User: The target is a Spo0E family sporulation regulatory protein-aspartic acid phosphatase from the Bacillus cereus group: MEMENLQKLIEEKKQELIKLVEKYGFTHKQVLYLSQDIDMLVNLYIIIKVNEITVHIGVVPHHYQANKTKYPLK
The starting binder has 75 residues: MDILEEQERRAKELLKKAEEQGDEEAAKEARELLELIEANKKRREIIKLLQAAQGGDDKDSPAAALAIFYALLQL
How does it sit?

Reply: Every structure and outcome here is computed rather than measured. Binder helices 1 and 2 lie against a largely hydrophobic target stretch from V42 to I57. Helix 2 continues past target D39 to L32 and F26, while helix 3 covers target I18, V21 and F26. Each mutant is compared with the parent, the best design so far.

User: Binder L36 rests on target V42, Y45 and I46, and binder I47 on target S35, Q36 and D39. Is predicted binding diminished in the L36E, I47L mutant?

Reply: Yes, diminished, so the parent stays. E36 only grazes target Y45 and I46, while L47 keeps S35 and D39. Putting a charge on a greasy patch may be the cost, though neither swap is tested alone.

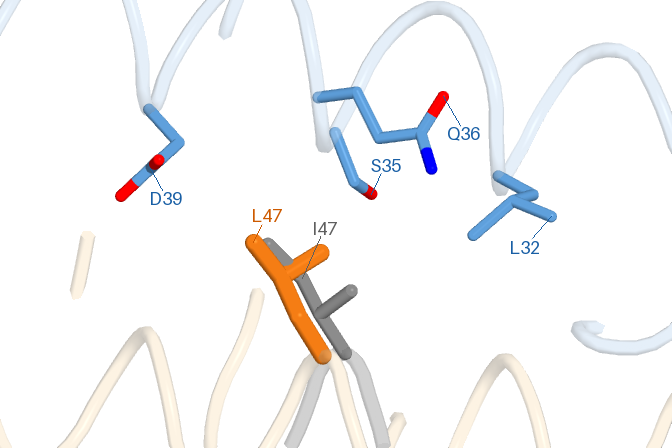
I47L beside target S35, Q36 and D39, with the old side chain gray, the new one orange and target residues blue. In every panel, a dashed line is a polar contact in that particular model; the text follows the consensus of the predictions, so the two can differ.

User: Binder N40 hydrogen-bonds to target D39 and N43 and touches V42; binder L66 brushes target F26. Do N40E and L66M improve predicted binding?

Reply: Yes, and this becomes the parent. Flexible M66 settles against target V21 and F26, and binder R44 gains a hydrogen bond to the target D39 backbone. These gains may outweigh E40 losing its hydrogen bonds and sitting near the like charge of D39.

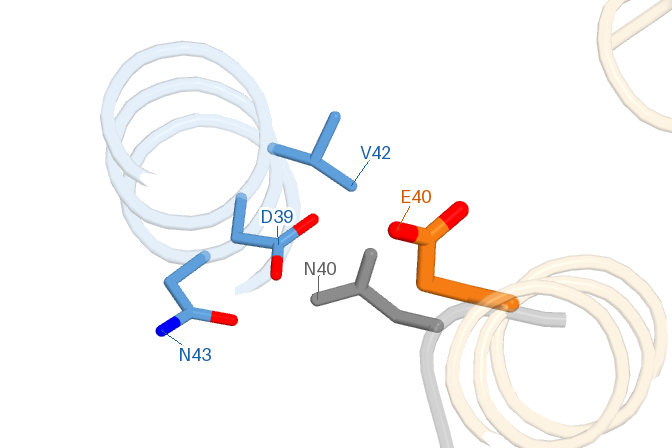
N40E beside target D39, V42 and N43.

User: Binder Q7 lies against target I46 and I47, and binder L36 now against target Y45. Are Q7E and L36F harmful or helpful to the modelled complex?

Reply: Neither; they are roughly neutral and are not kept. E7 retains the same neighbours, and F36 spreads over target V42, Y45 and I46. Wider contact need not bring a gain.

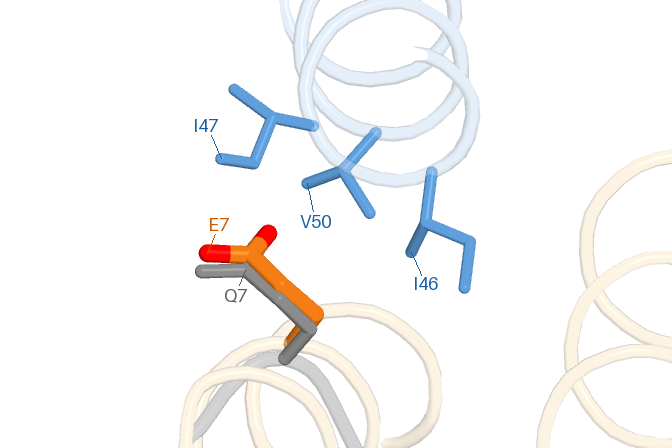
Q7E beside target I46, I47 and V50.

User: Binder Q54 touches target F26 and hydrogen-bonds to its backbone. Binder Y70 touches target I18 and hydrogen-bonds to E22. If I introduce Q54E and Y70I, does predicted binding go down?

Reply: No, it holds steady, and the parent stays. E54 moves to target T27, and I70 keeps I18. Both hydrogen bonds disappear, suggesting neither is essential.

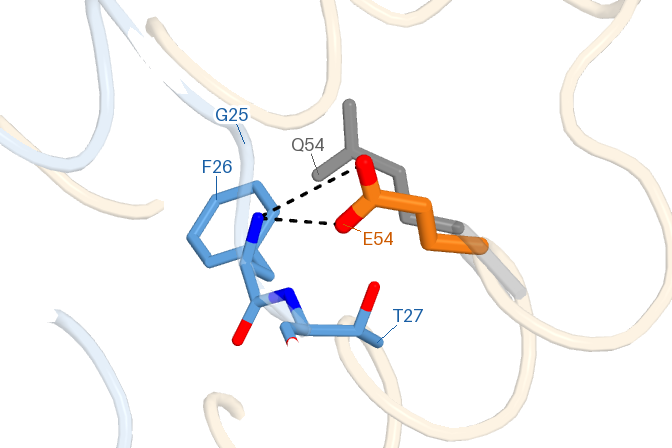
Q54E beside target G25, F26 and T27.

User: Binder R44 forms a salt bridge with target D39 and hydrogen-bonds to its backbone and to N43. Binder L73 rests on target K14 and I18. Would an R44L, L73I mutant beat the parent?

Reply: Probably not; it is predicted to fall far short. L44 touches target D39 but cannot make those polar bonds, and I73 loses I18 and only skims K14. Either loss could matter.

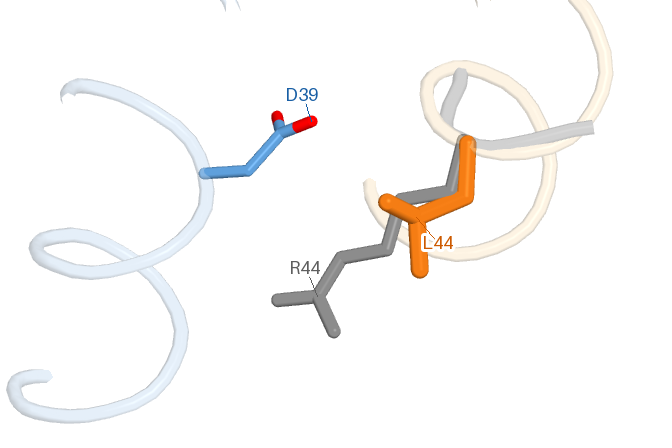
R44L beside target D39, with the old binder laid onto the new pose.

User: Binder R10 touches target V50 and hydrogen-bonds to N51, while binder R44 holds target D39 and N43. R10N with R44H: keep or toss?

Reply: Toss; predicted binding worsens greatly. N10 touches target P61 instead, and H44 retains only a hydrogen bond to D39. The shorter side chains probably cannot span the gaps the arginines bridge.

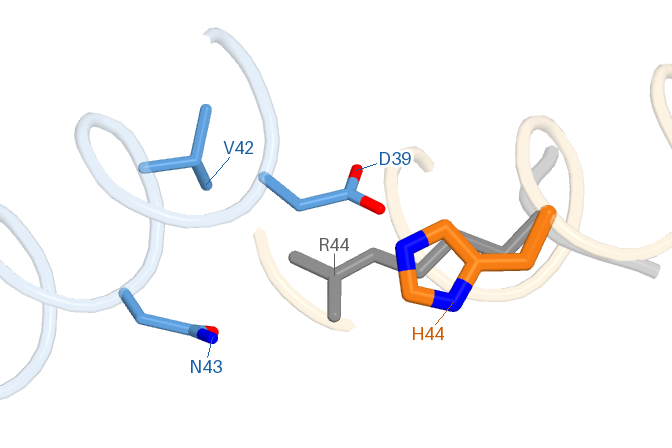
R44H beside target D39, V42 and N43.

User: Binder L14 nestles among target V50, I53, T54 and I57, and binder L33 against target I46, K49 and V50. Is predicted binding diminished with L14W and L33I?

Reply: Yes, sharply, so both are dropped. W14 loses target V50, I33 trades I46 for I53, and the binder shifts. A bulky ring and a branch next to the backbone may fit poorly where the leucines sit.

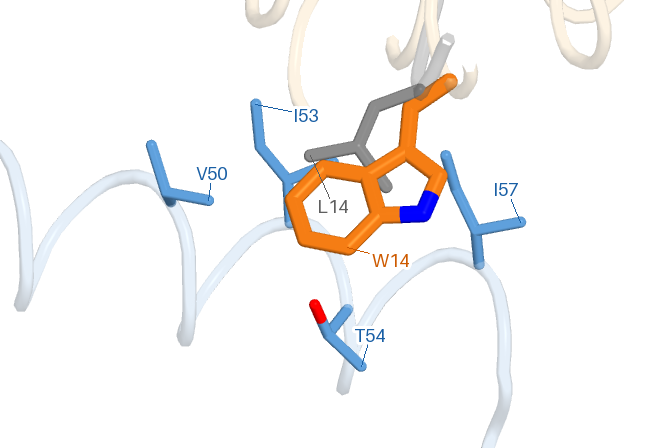
L14W beside target V50, I53, T54 and I57.

User: Binder Q21 only brushes target I57 and H62, while binder L33 meets target I46, K49 and V50. Do Q21N and L33Y improve predicted binding?

Reply: No, they make it far worse and are discarded. The model finds no reliable placement for the binder, so new contacts cannot be read. Crowding by tyrosine is plausible but uncertain.

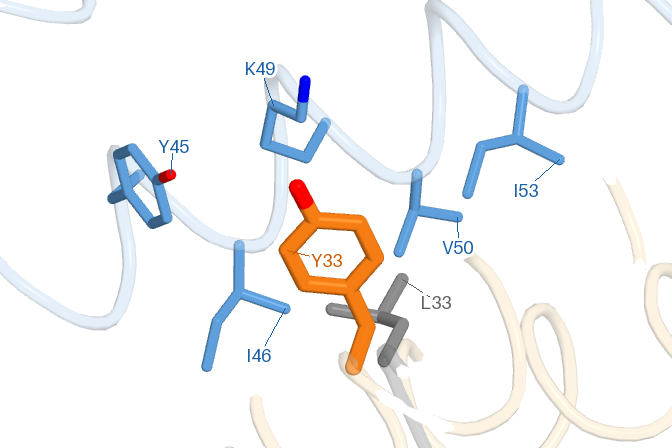
L33Y beside target Y45, I46, K49, V50 and I53.

User: Binder I47 now just grazes target S35, and binder Q51 lies against target F26 and L32. Are I47L and Q51R harmful or helpful?

Reply: Helpful, by prediction, and this becomes the parent. L47 reaches target F26, while R51 keeps F26 and L32 and adds a hydrogen bond to the F26 backbone. A closer wrap around that residue is the likely reason. I47L also appears in the weaker L36E mutant, so its effect may depend on its company.

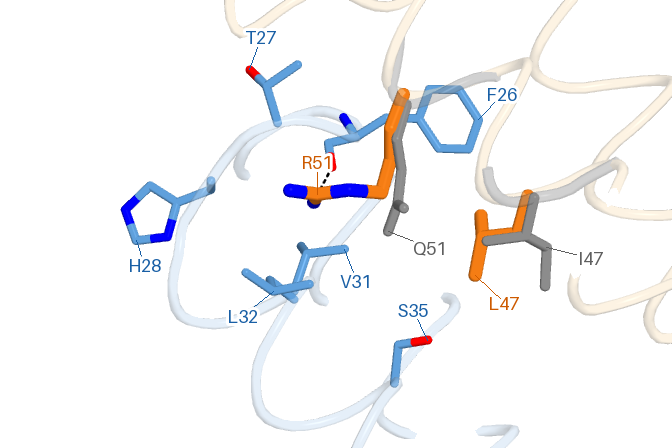
Q51R and I47L beside target F26, T27, L32 and S35.

User: Binder L47 and L50 both lean on target F26. If I introduce L47P and L50E, does predicted binding go down?

Reply: Yes, it drops steeply, and the parent stays. P47 has no lasting target contact, E50 remains against target F26, and the binder moves. Proline probably disrupts helix 2, and a carboxylate is a poor partner for that ring.

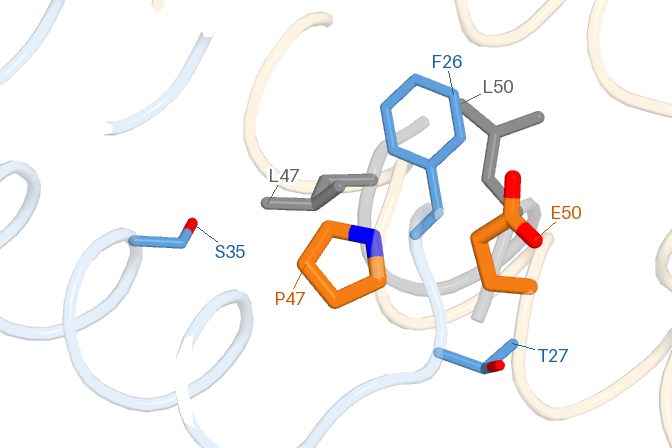
L50E and L47P beside target F26, T27 and S35, with the old binder laid onto the new pose.

User: Binder E40 touches target V42 near the acidic D39, which binder R44 grips along with N43. Would an E40R, R44N mutant beat the parent?

Reply: Probably not; it is predicted to fall far short. R40 makes its own salt bridge to target D39, but N44 hardly reaches it. The binder shifts, and its L47 and L50 leave target F26. A salt bridge from another position apparently cannot replace R44's network.

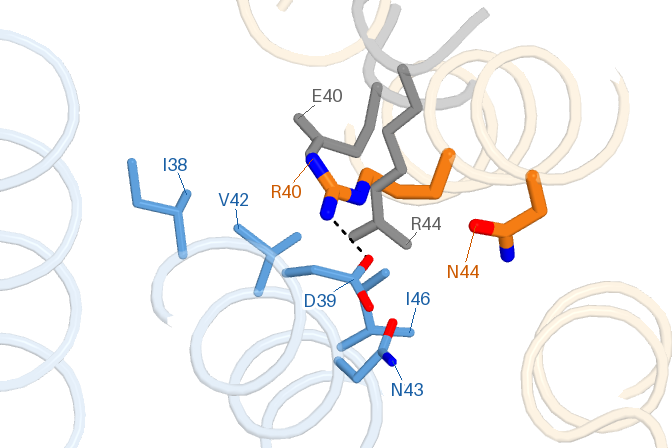
E40R and R44N beside target D39, V42 and N43.

User: Binder E25 has no consistent target contact, whereas binder R44 bonds to target D39 and N43. E25Q with R44Y: keep or toss?

Reply: Toss; predicted binding is far worse. Neither new residue holds the target, and the binder shifts. Since position 25 is out of contact either way, losing R44 is the likelier cause.

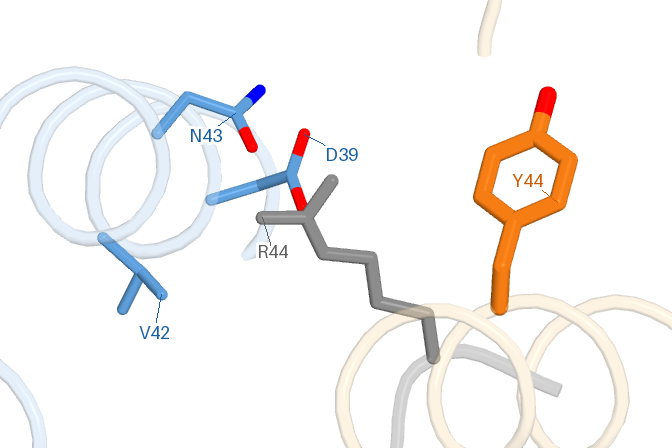
R44Y beside target D39, V42 and N43.

User: Binder L14 contacts target V50, I53, T54 and I57, and binder L50 contacts target F26. Is predicted binding diminished with L14I and L50F?

Reply: Yes, diminished, so neither is kept. I14 loses target I57. F50 still meets target F26, but binder Q54 loses its hold there. Shape seems to matter even when both swaps stay hydrophobic.

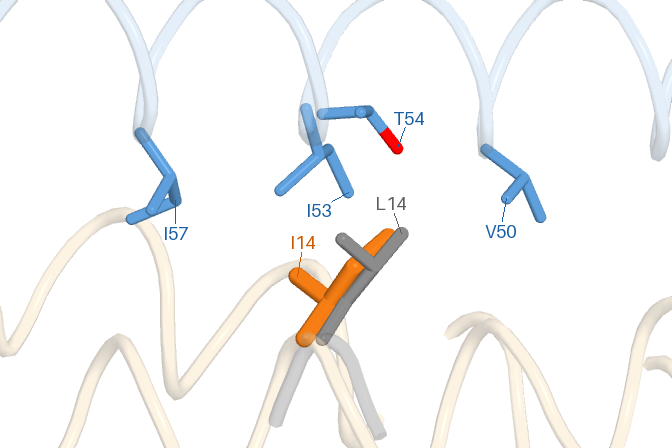
L14I beside target V50, I53, T54 and I57.

User: Binder R44 bonds to target D39 and N43, and binder L75 skims target E11 and Q15. Do R44E and L75I improve predicted binding?

Reply: No, they make it worse, and the parent stays. I75 only grazes target K14. E44 brings a like charge to target D39 but keeps the N43 hydrogen bond, which may be why this mutant suffers less than the others lacking R44.

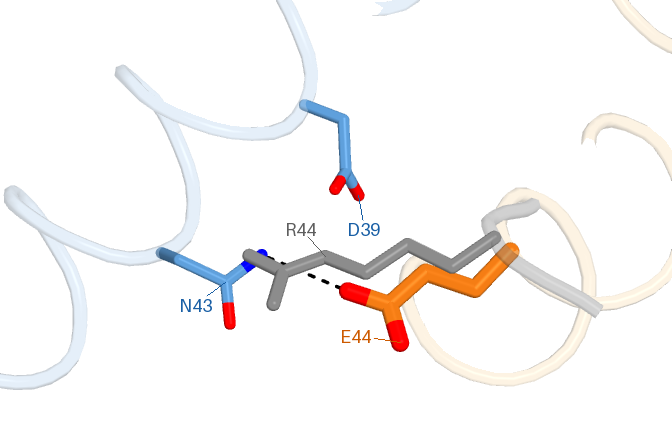
R44E beside target D39 and N43, with the old binder laid onto the new pose.

User: Binder Q54 touches target F26 and T27 and hydrogen-bonds to the F26 backbone; binder G56 brushes target T27. Are Q54Y and G56L harmful or helpful?

Reply: Harmful, by prediction, so both are dropped. Y54 touches only target F26, L56 finds no stable contact, and binder L47 slips off F26. Added bulk or a loop deprived of its flexible glycine could be responsible.

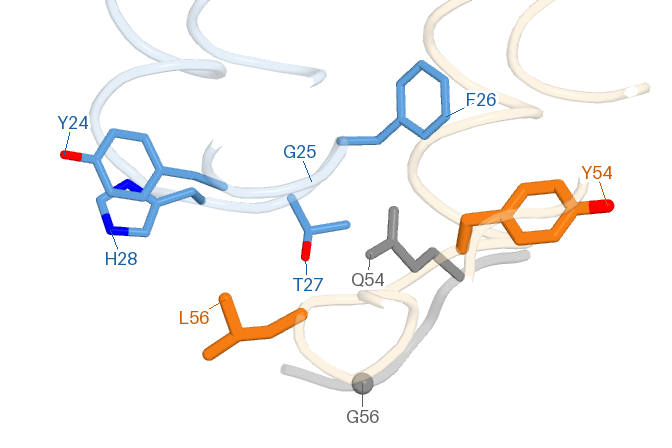
Q54Y and G56L beside target G25, F26 and T27.

User: Binder Q7 touches target I46 and I47, while binder R10 touches target V50 and hydrogen-bonds to N51. If I introduce Q7N and R10K, does predicted binding go down?

Reply: No, it holds steady, and the parent stays. N7 meets target I46 and V50, and K10 keeps V50 without the N51 bond. Lysine may be an adequate stand-in, and a new salt bridge from binder E29 to target K49 may compensate.

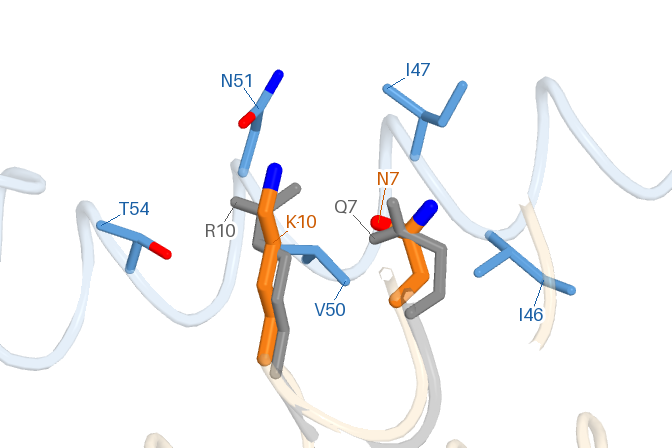
Q7N and R10K beside target I46, I47, V50 and N51.

User: Binder Q54 holds target F26 and T27, and binder L75 skims target E11 and Q15. Would a Q54E, L75Q mutant beat the parent?

Reply: Probably not; they are predicted to be even, so nothing changes. E54 keeps the hydrogen bond to the target F26 backbone and also touches G25, while Q75 only grazes target K14. Glutamate's similar shape probably lets it fill in for glutamine.

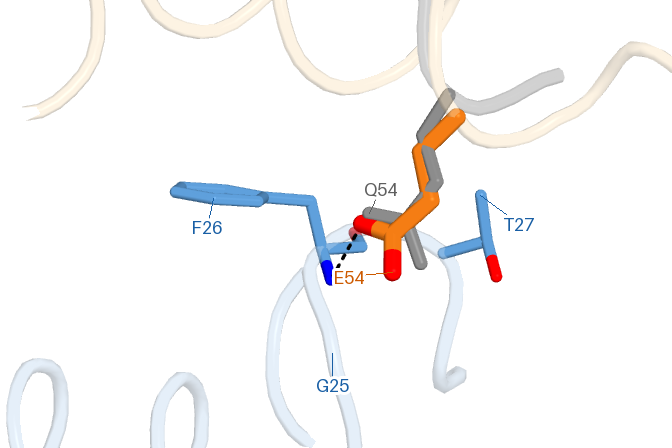
Q54E beside target G25, F26 and T27.

User: Binder R10 contacts target V50 and N51, and binder L47 contacts target F26. R10M with L47V: keep or toss?

Reply: Toss; predicted binding worsens. M10 keeps target V50 but loses the N51 bond, and V47 leaves F26 and only brushes S35. The lysine mutant tolerates losing that bond, so the missing charge or valine's short reach is more suspect.

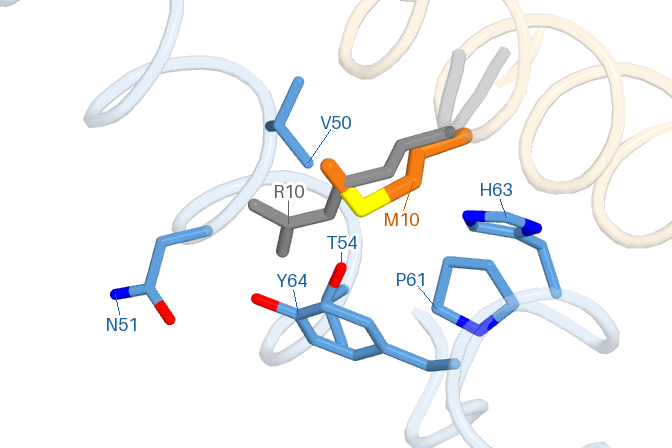
R10M beside target V50, N51 and T54.

User: Which design is best overall?

Reply: The one carrying N40E, I47L, Q51R and L66M. It is predicted to bind far better than the start, with a confidently modelled interface: MDILEEQERRAKELLKKAEEQGDEEAAKEARELLELIEAEKKRREILKLLRAAQGGDDKDSPAAAMAIFYALLQL

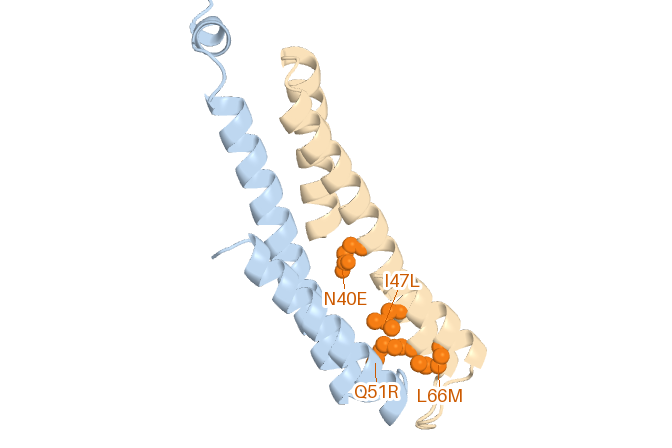
The final complex, with the target pale blue, the binder pale orange and the side chains that differ from the start as orange spheres.

User: What does this target want from a binder?

Reply: The predictions favor two hydrophobic patches with a polar anchor between them, though the paired swaps make individual roles inferences. Binder L14 and L33 suit the target stretch from I46 to I57. Around target F26, the favored set is binder L47, L50, M66 and F69, with R51 reaching the backbone. Between them, binder R44 ties together target D39 and N43, and every mutant replacing it fares worse.

Binder position 10 seems to suit a long, positive side chain, while 7, 54, 70 and 75 tolerate some change. The predictions argue against aromatic or beta-branched residues at 14 and 33, acids at 36 and 50, proline or valine at 47, and added bulk at 54 and 56 together.